# A Seminar Walk Through One Binder Design Run

The target was a protein-tyrosine-phosphatase from Aphidomorpha, and its sequence, possibly one domain of the full protein, was: MASTAILLGRYSSRSADLPHDRRNNRVPVNGGSTIVLDRSDLFSVSPICPGLALCGALSIYTDKETVAALRPTCLINCAGELPDTPLPDTVHRYHKVPVADTPVTDLGPHMDTVTDLIHQEYISGGTTIIHCAAGVSRSAAFCIAYLIKYRGMTMNNAYRHIAKCRPCINPNTGFISQLIEFEEKYREE

The binder was a 66-residue minibinder, and its starting sequence was: MSKEEEIEKFIEEQKEFLRFLVNVERSPVPLTEKEEKVLDKFFEMTKELVEKRGVDYDKMLKEVLQ

Here is the predicted structure of the unmutated complex.
Amino acid sequence: MASTAILLGRYSSRSADLPHDRRNNRVPVNGGSTIVLDRSDLFSVSPICPGLALCGALSIYTDKETVAALRPTCLINCAGELPDTPLPDTVHRYHKVPVADTPVTDLGPHMDTVTDLIHQEYISGGTTIIHCAAGVSRSAAFCIAYLIKYRGMTMNNAYRHIAKCRPCINPNTGFISQLIEFEEKYREE
Amino acid sequence: MSKEEEIEKFIEEQKEFLRFLVNVERSPVPLTEKEEKVLDKFFEMTKELVEKRGVDYDKMLKEVLQ
């Protein structure tokens, strides 16, 4: 069985046994990829407002300075493809809201629940980190919903605020449509 | 949804996440050792999740790398 590190051409010490490759062999991955990844998109946690921060899954373990400063008490994983998130030491409430990042994914059943969880943690004196895989679509959509429902923002102002905090956000078009409907529900009432 | 359809959806979801991890690994900006270890952790977590469902992780990863 070839390990992930062998298939990627990296050190084998990070993966299972490597019977088909040279042990301790280091091969830099230098392919013809045209994808340019911004480090702030991958490895940082973005505070959004008091009680709430947004990130991708990798950032929880790499941006230790921000996590330590936030002292999160709650973690919400909204990525259906991920396993349960190993928790930072301060986190004692964990919620998984497994949704896919597609325009046809229905967030409607989850918007009130997720935003209520964030708010209840905040008024109890805690801080929530919400994440998906990359922190650009699913978790960003829930952050927009929270600002609409509990911070009284319009959809546009919520989006602009979060984009200022985390420039990489790009909720898919289906989520944008659902957030507009969510805004109508709470601004007319 | 049939069990076959559930497994196919699961496989496509895991391939999507693997594509994300591979794109991060192939970043033009070199990763730090800590960042690589976190990536390795997520690759291993995905492997465990996939294999618990009886899916061949190595085949899945090879398809993503193509």

Every structure and every binding outcome described here was computed from modelled complexes, not measured in a laboratory.

## 1. D40N and M45A

The first candidate carried two mutations in the binder's helix 2, D40N and M45A. It was predicted to bind worse than the starting design, which stayed as the incumbent. Before the change, the binder's D40 formed a salt bridge with the target's R10, and M45 sat against the target's P83 and P86. With both mutations, the model could not place the binder confidently. Losing M45's broad nonpolar contact with the two prolines may have contributed, but the pair was tested together, so neither mutation can be singled out.

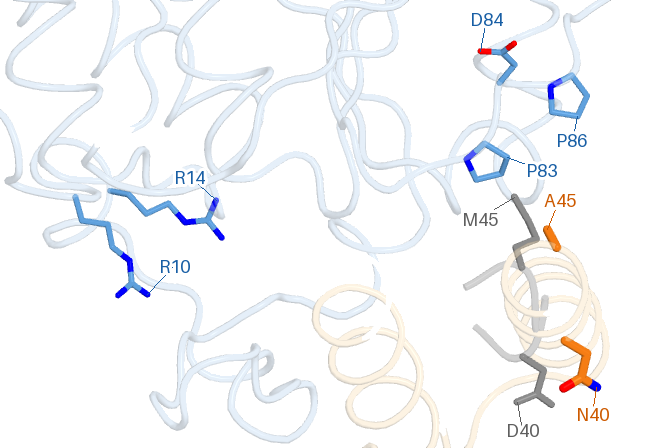
Close-up of D40N and M45A, with the old side chains in gray, the new ones in orange and target residues R10, R14, P83, D84 and P86 in blue. Each close-up shows one of several predicted models, with close polar atoms joined by dashes; only those that persist from model to model count as bonds in the text.

## 2. F17N, F20N, V22F and K37Y

The next candidate combined F17N, F20N and V22F in helix 1 with K37Y in helix 2. It scored far below the incumbent and was dropped. In the incumbent, F17 lay against the target's E81, L82 and A133, F20 covered the target's L42, L58, A133 and A134, and V22 met the target's L8. K37 had no lasting contact. The variant gave no reliable placement. A likely reason is that two polar asparagines replaced aromatic rings facing a largely nonpolar surface.

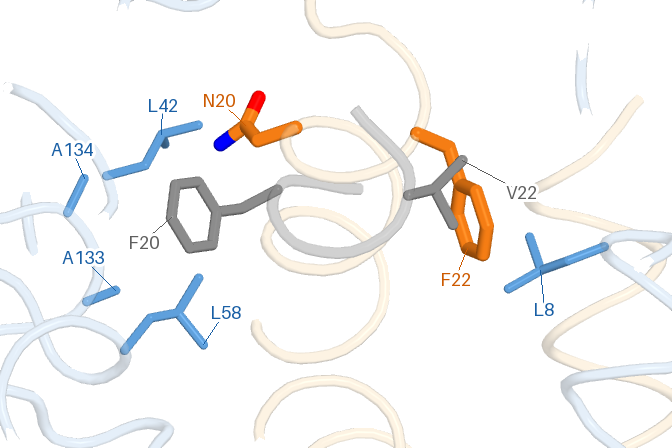
Close-up of F20N and V22F, the variant laid onto the earlier design's pose, with target residues L8, L42, L58, A133 and A134.

## 3. E16N and D58E

This candidate paired E16N in helix 1 with D58E in helix 3. It was predicted to bind better, so both mutations were carried forward in a new incumbent. E16 had made no steady contact, and N16 only grazed the target's N30. D58 had lightly touched the target's M1, and E58 lost even that. The binder also settled into a shifted pose. These small changes in contact do not explain the gain.

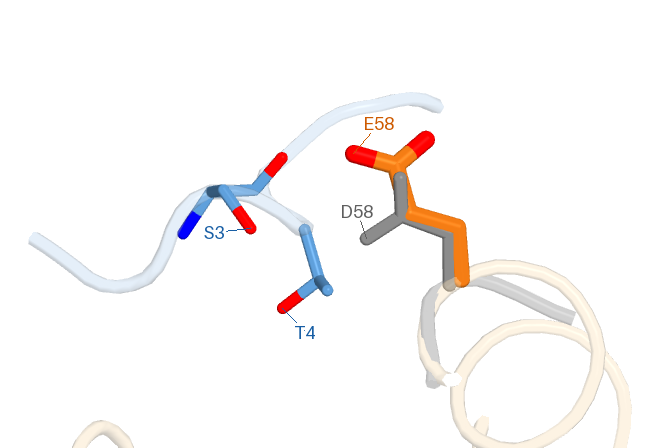
Close-up of D58E, the old binder laid onto the new pose, with target residues S3 and T4.

## 4. V38T and K41L

Two helix 2 mutations came next, V38T and K41L. Together they were predicted to be advantageous, and both joined the incumbent. T38 kept the contacts V38 had made with the target's L58, Y61 and T62. K41 had only brushed the target's P86, whereas L41 rested against the target's Y61. Leucine's nonpolar side chain probably suited that aromatic neighbor better than a charged lysine. Some contacts were lost elsewhere, including L49's with the target's P83, so the gain was not uniform.

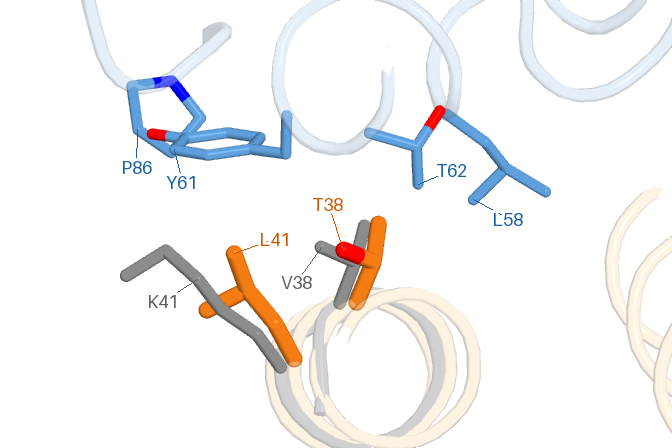
Close-up of V38T and K41L, with target residues L58, Y61, T62 and P86.

## 5. L39Q and L65I

Here L39Q in helix 2 was combined with L65I in helix 3. The candidate was predicted to bind far worse, and the incumbent stayed. L39 had pressed against the target's L58, and L65 against the target's L7. Neither contact could be traced in the variant, because the model found no dependable pose. Glutamine's polar group was probably a poor match for L58, though L65I changed at the same time.

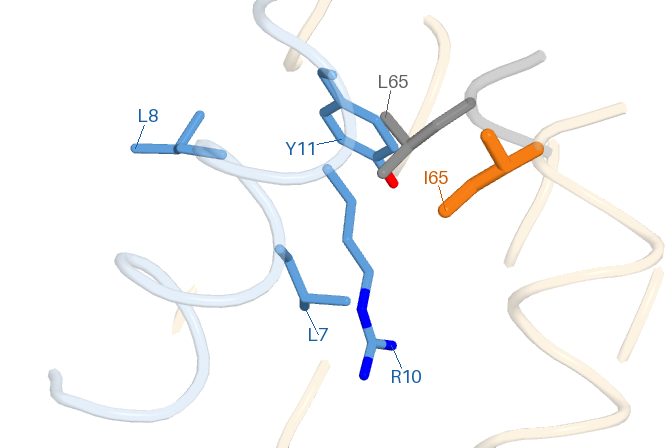
Close-up of L65I, with target residues L7, L8, R10 and Y11.

## 6. E36L and L61V

The sixth candidate carried E36L in helix 2 and L61V in helix 3. It was predicted to be neutral, and the incumbent was kept. E36 had lightly touched the target's R10 and R14, and L36 made a firmer contact with R10. In helix 3, L61 had reached the target's T4 and L7, while the smaller V61 kept only L7. Gains in one place and losses in another may have roughly cancelled.

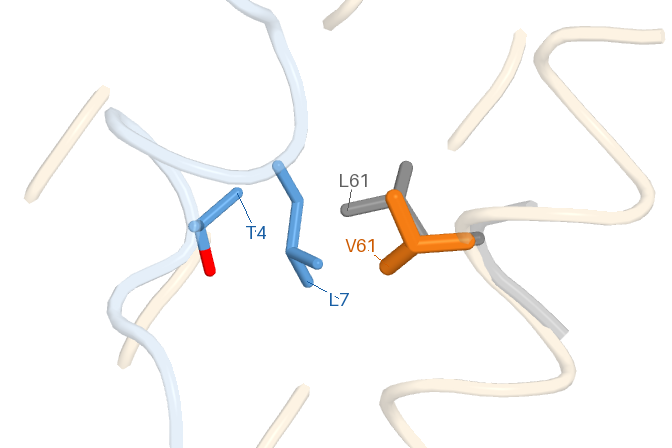
Close-up of L61V, with target residues T4 and L7.

## 7. Q14N, F17Y, R26E and D40F

This candidate held Q14N, F17Y and R26E in helix 1 and D40F in helix 2. It was predicted to be severely damaging, and none of the four was kept. Q14's side chain had hydrogen-bonded to the backbone of the target's E81, F17 had covered E81, L82 and A133, and D40 had paired with R10. R26 had no steady partner. The variant had no trustworthy pose. One plausible cost was at position 40, where phenylalanine has no charge to pair with the target's R10.

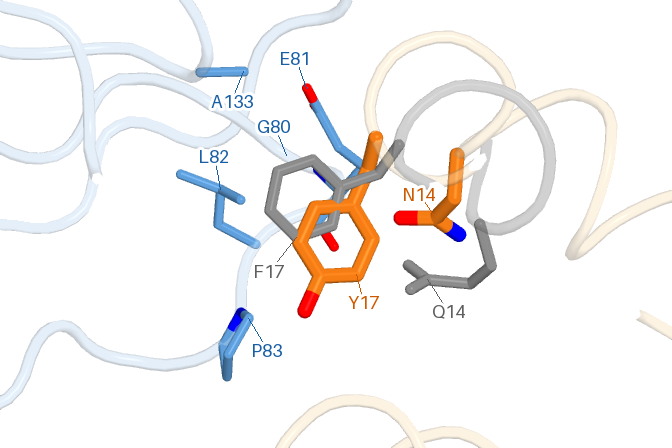
Close-up of Q14N and F17Y, the variant laid onto the earlier design's pose, with target residues G80, E81, L82, P83 and A133.

## 8. E13K, D40E, F43M and L65V

Four mutations were tested together again: E13K in helix 1, D40E and F43M in helix 2, and L65V in helix 3. The candidate scored far below the incumbent, which remained in place. E13 had only skimmed the target's G80, E81 and A100. D40 had held its salt bridge with R10, F43 had sat on T4 and L8, and L65 on L7. The variant's placement was uncertain, and the old contacts do not identify a culprit. D40E even preserved the negative charge opposite R10.

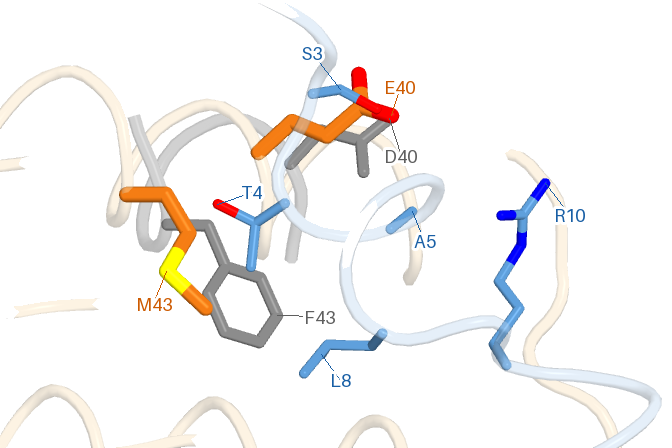
Close-up of D40E and F43M, with target residues S3, T4, A5, L8 and R10.

## 9. V24I, S27N, P28L and D40N

This candidate joined V24I and S27N in helix 1, P28L in the following loop, and D40N in helix 2. It was predicted to strengthen binding, and all four became part of the incumbent. I24 kept contact with the target's L42 and F43 and gained V27, but lost L58. N27 lightly touched the target's N25, R26 and V27. P28 had met the target's R22 and R23, while L28 reached N25, V27, R39, L42 and F43. At the same time, the salt bridges from D40 and E25 to R10 disappeared. The broader nonpolar contact around L28 may have outweighed them.

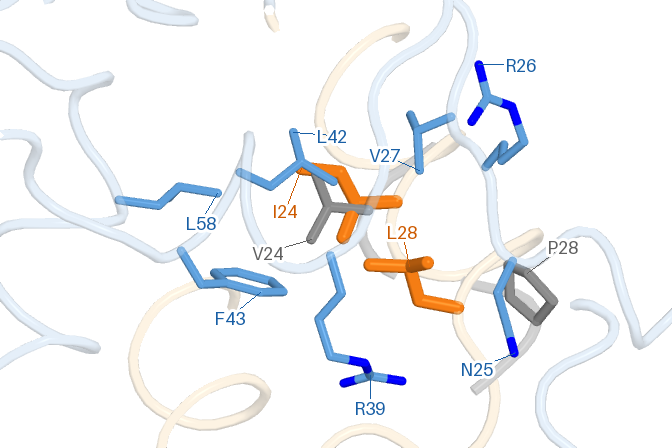
Close-up of V24I and P28L, with target residues N25, R26, V27, R39, L42, F43 and L58.

## 10. E25A and T38A

Next came E25A in helix 1 and T38A in helix 2. The candidate was predicted to bind better, and both mutations were carried forward. E25, which no longer had its salt bridge, had been only grazing the target's R10 and R14, and A25 barely met L8. T38 had rested on L58, Y61 and T62, and A38 touched them only lightly. F20 regained contact with the target's A133, but several other contacts were lost. On balance, the contacts do not account for the improvement.

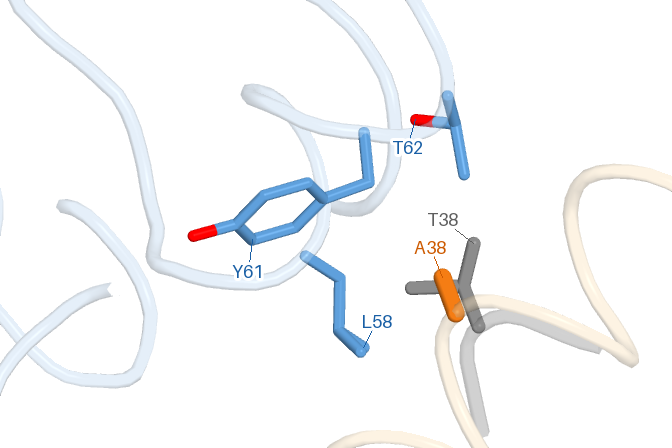
Close-up of T38A, with target residues L58, Y61 and T62.

## 11. Q14N and L41T

This candidate paired Q14N in helix 1 with L41T in helix 2. It was predicted to bind far worse, so the incumbent held. N14 lost the side-chain hydrogen bond to the backbone of the target's E81 and lay against P83 instead. T41 lost the contact L41 had made with Y61. The pose shifted, and although E13 gained a salt bridge with the target's K96, F17 lost E81 and A133. Asparagine's shorter side chain may have been unable to keep Q14's hydrogen bond.

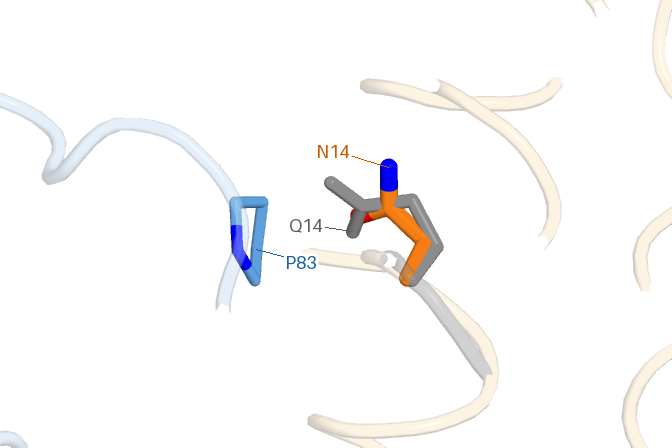
Close-up of Q14N, the old binder laid onto the new pose, with target residue P83.

## 12. A25Y and L39F

The twelfth candidate brought in two aromatic residues, A25Y in helix 1 and L39F in helix 2. It was predicted to be strongly deleterious, and the incumbent was unchanged. Yet Y25 gained contacts with the target's A5, L8 and R10, plus a hydrogen bond from its own backbone to R10. F39 kept L58 and added F43. Elsewhere, F20 lost L42 and L21 lost L58. More contact at the mutated positions did not bring a better prediction, and the listed contacts do not fully explain why.

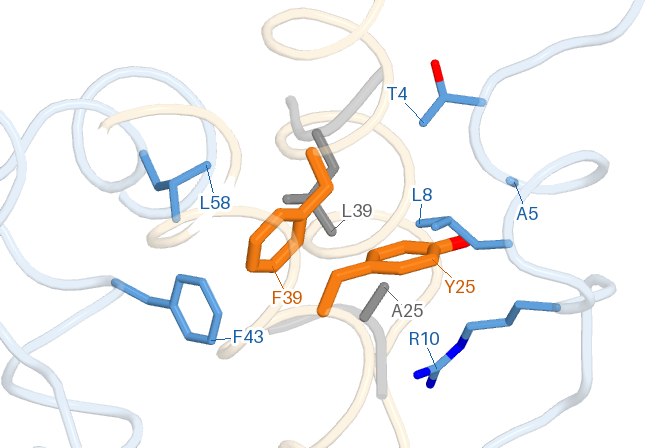
Close-up of A25Y and L39F, with target residues T4, A5, L8, R10, F43 and L58.

## 13. F17L, I24V, K34S and E35D

Two helix 1 mutations, F17L and I24V, were joined by two in helix 2, K34S and E35D. The candidate scored far below the incumbent and was set aside. F17 had covered the target's E81, L82 and A133, I24 had met L42, K34 had lain on T62, and E35 had contacted F43 and formed a salt bridge with R39. None of these could be followed in the variant's unsettled pose. Every replacement was smaller than the original, which may have left the contacts short.

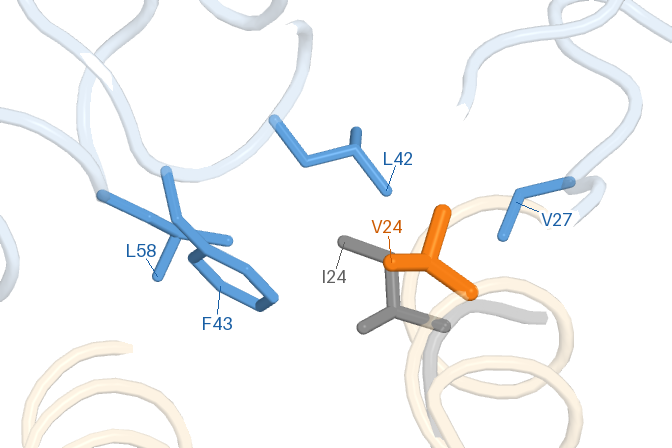
Close-up of I24V, the variant laid onto the earlier design's pose, with target residues V27, L42, F43 and L58.

## 14. N27D and E35F

This candidate carried N27D in helix 1 and E35F in helix 2. It was predicted to weaken binding greatly, and the incumbent stayed. The binder's N27 had rested on the target's V27, while E35 had paired with R39 and touched F43. The model gave no firm placement for the variant. Phenylalanine cannot form a salt bridge with R39, a plausible part of the loss, though N27D was present too.

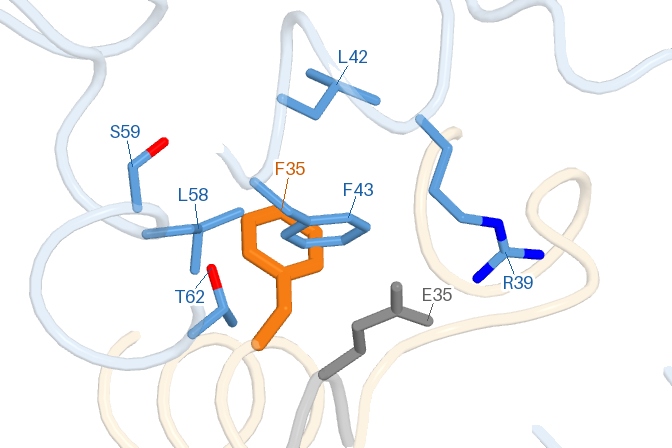
Close-up of E35F, the variant laid onto the earlier design's pose, with target residues R39, L42, F43, L58, S59 and T62.

## 15. F17M and I24G

Two helix 1 positions changed here, F17M and I24G. The candidate was predicted to bind far worse and was not adopted. F17 had spanned the target's E81, L82 and A133, and I24 had sat against L42. Neither contact could be confirmed afterwards. Glycine has no side chain to replace isoleucine's nonpolar contact, but the aromatic ring at position 17 was lost as well.

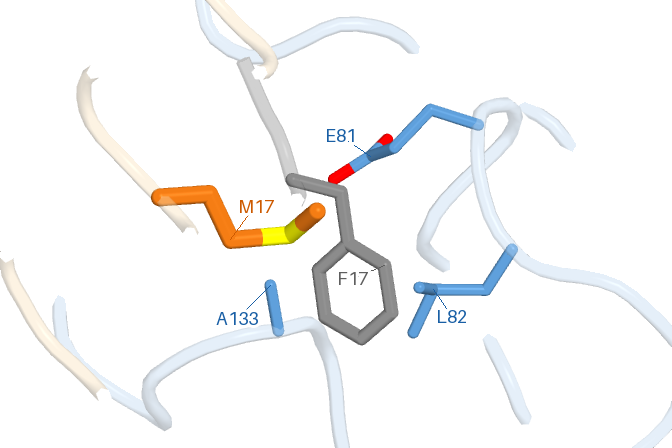
Close-up of F17M, with target residues E81, L82 and A133.

## 16. M45W and L49F

This candidate put larger aromatic residues into helix 2 with M45W and L49F. It was predicted to be highly damaging, and the incumbent was retained. M45 had met the target's P83 and P86, but W45 lay against Y61 instead. L49 had also touched P83, and F49 had no steady contact. Tryptophan's bulk may not have fitted where methionine had been.

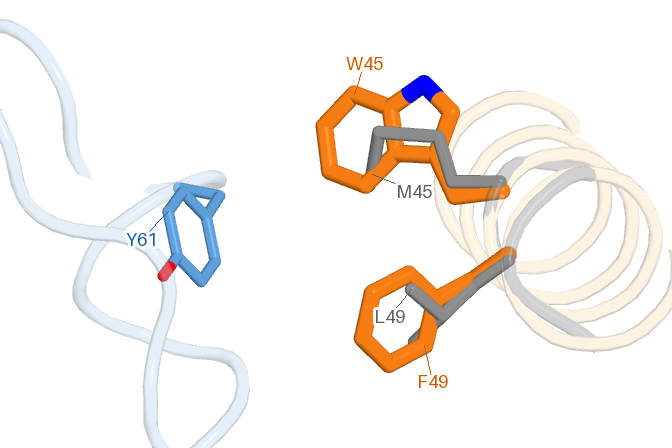
Close-up of M45W and L49F, the old binder laid onto the new pose, with target residue Y61.

## 17. R26V and L49F

Here L49F returned, this time beside R26V in helix 1. The candidate was predicted to be neutral, so the incumbent was kept. R26 had brushed the target's Y11 and S15, while V26 made a firmer contact with Y11. F49 held on to P83 and added L82. The extra nonpolar contact was apparently tolerated without adding a predicted benefit.

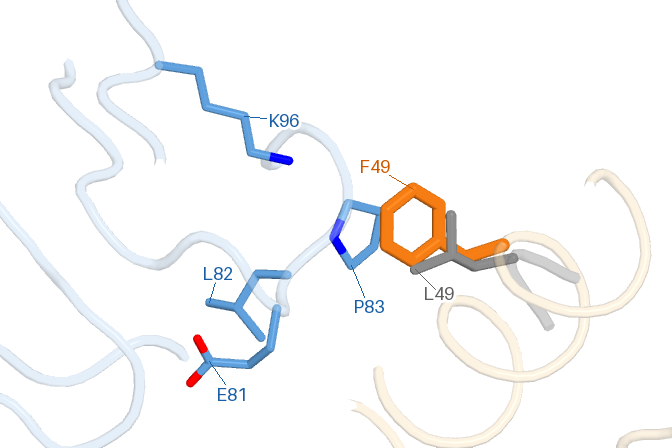
Close-up of L49F, with target residues E81, L82, P83 and K96.

## The final design

The overall best was the tenth candidate, predicted to bind far better than the starting design. It carried E16N, V24I, E25A, S27N, P28L, V38A, D40N, K41L and D58E, and its sequence was: MSKEEEIEKFIEEQKNFLRFLVNIARNLVPLTEKEEKALNLFFEMTKELVEKRGVDYEKMLKEVLQ

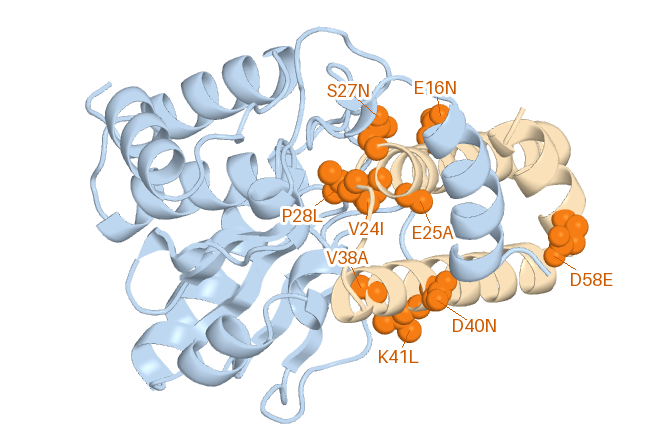
The whole final complex, with the target in pale blue, the binder in pale orange and the side chains that differ from the start as orange spheres.

## What this target wants from a binder

The predictions favored a mostly nonpolar face with a few well-placed polar contacts. In helix 1, they favored phenylalanine at F17, against the target's E81, L82 and A133: asparagine, tyrosine, leucine and methionine all appeared in far worse candidates, though always with other mutations. Isoleucine at position 24 and leucine at 28 belonged to a favorable group facing the target's V27 and F43 region. Q14 was worth keeping for its hydrogen bond to E81's backbone, since both candidates with Q14N fared far worse.

In helix 2, the predictions favored leucine at 39 and 41, glutamate at 35 to pair with R39, and methionine at 45 against the prolines. Position 49 accepted phenylalanine in one pairing but not in another. Position 40 calls for caution, because D40N appeared in both a worse and a better candidate. Small alanines at 25 and 38 were favored together, while A25Y came with a large predicted loss despite its added contacts.

The things to avoid, then, were polar replacements on the nonpolar face, loss of the E35 charge, and bulk added merely to gain contact. Most mutations were tested in groups, so these remain leads to test one at a time.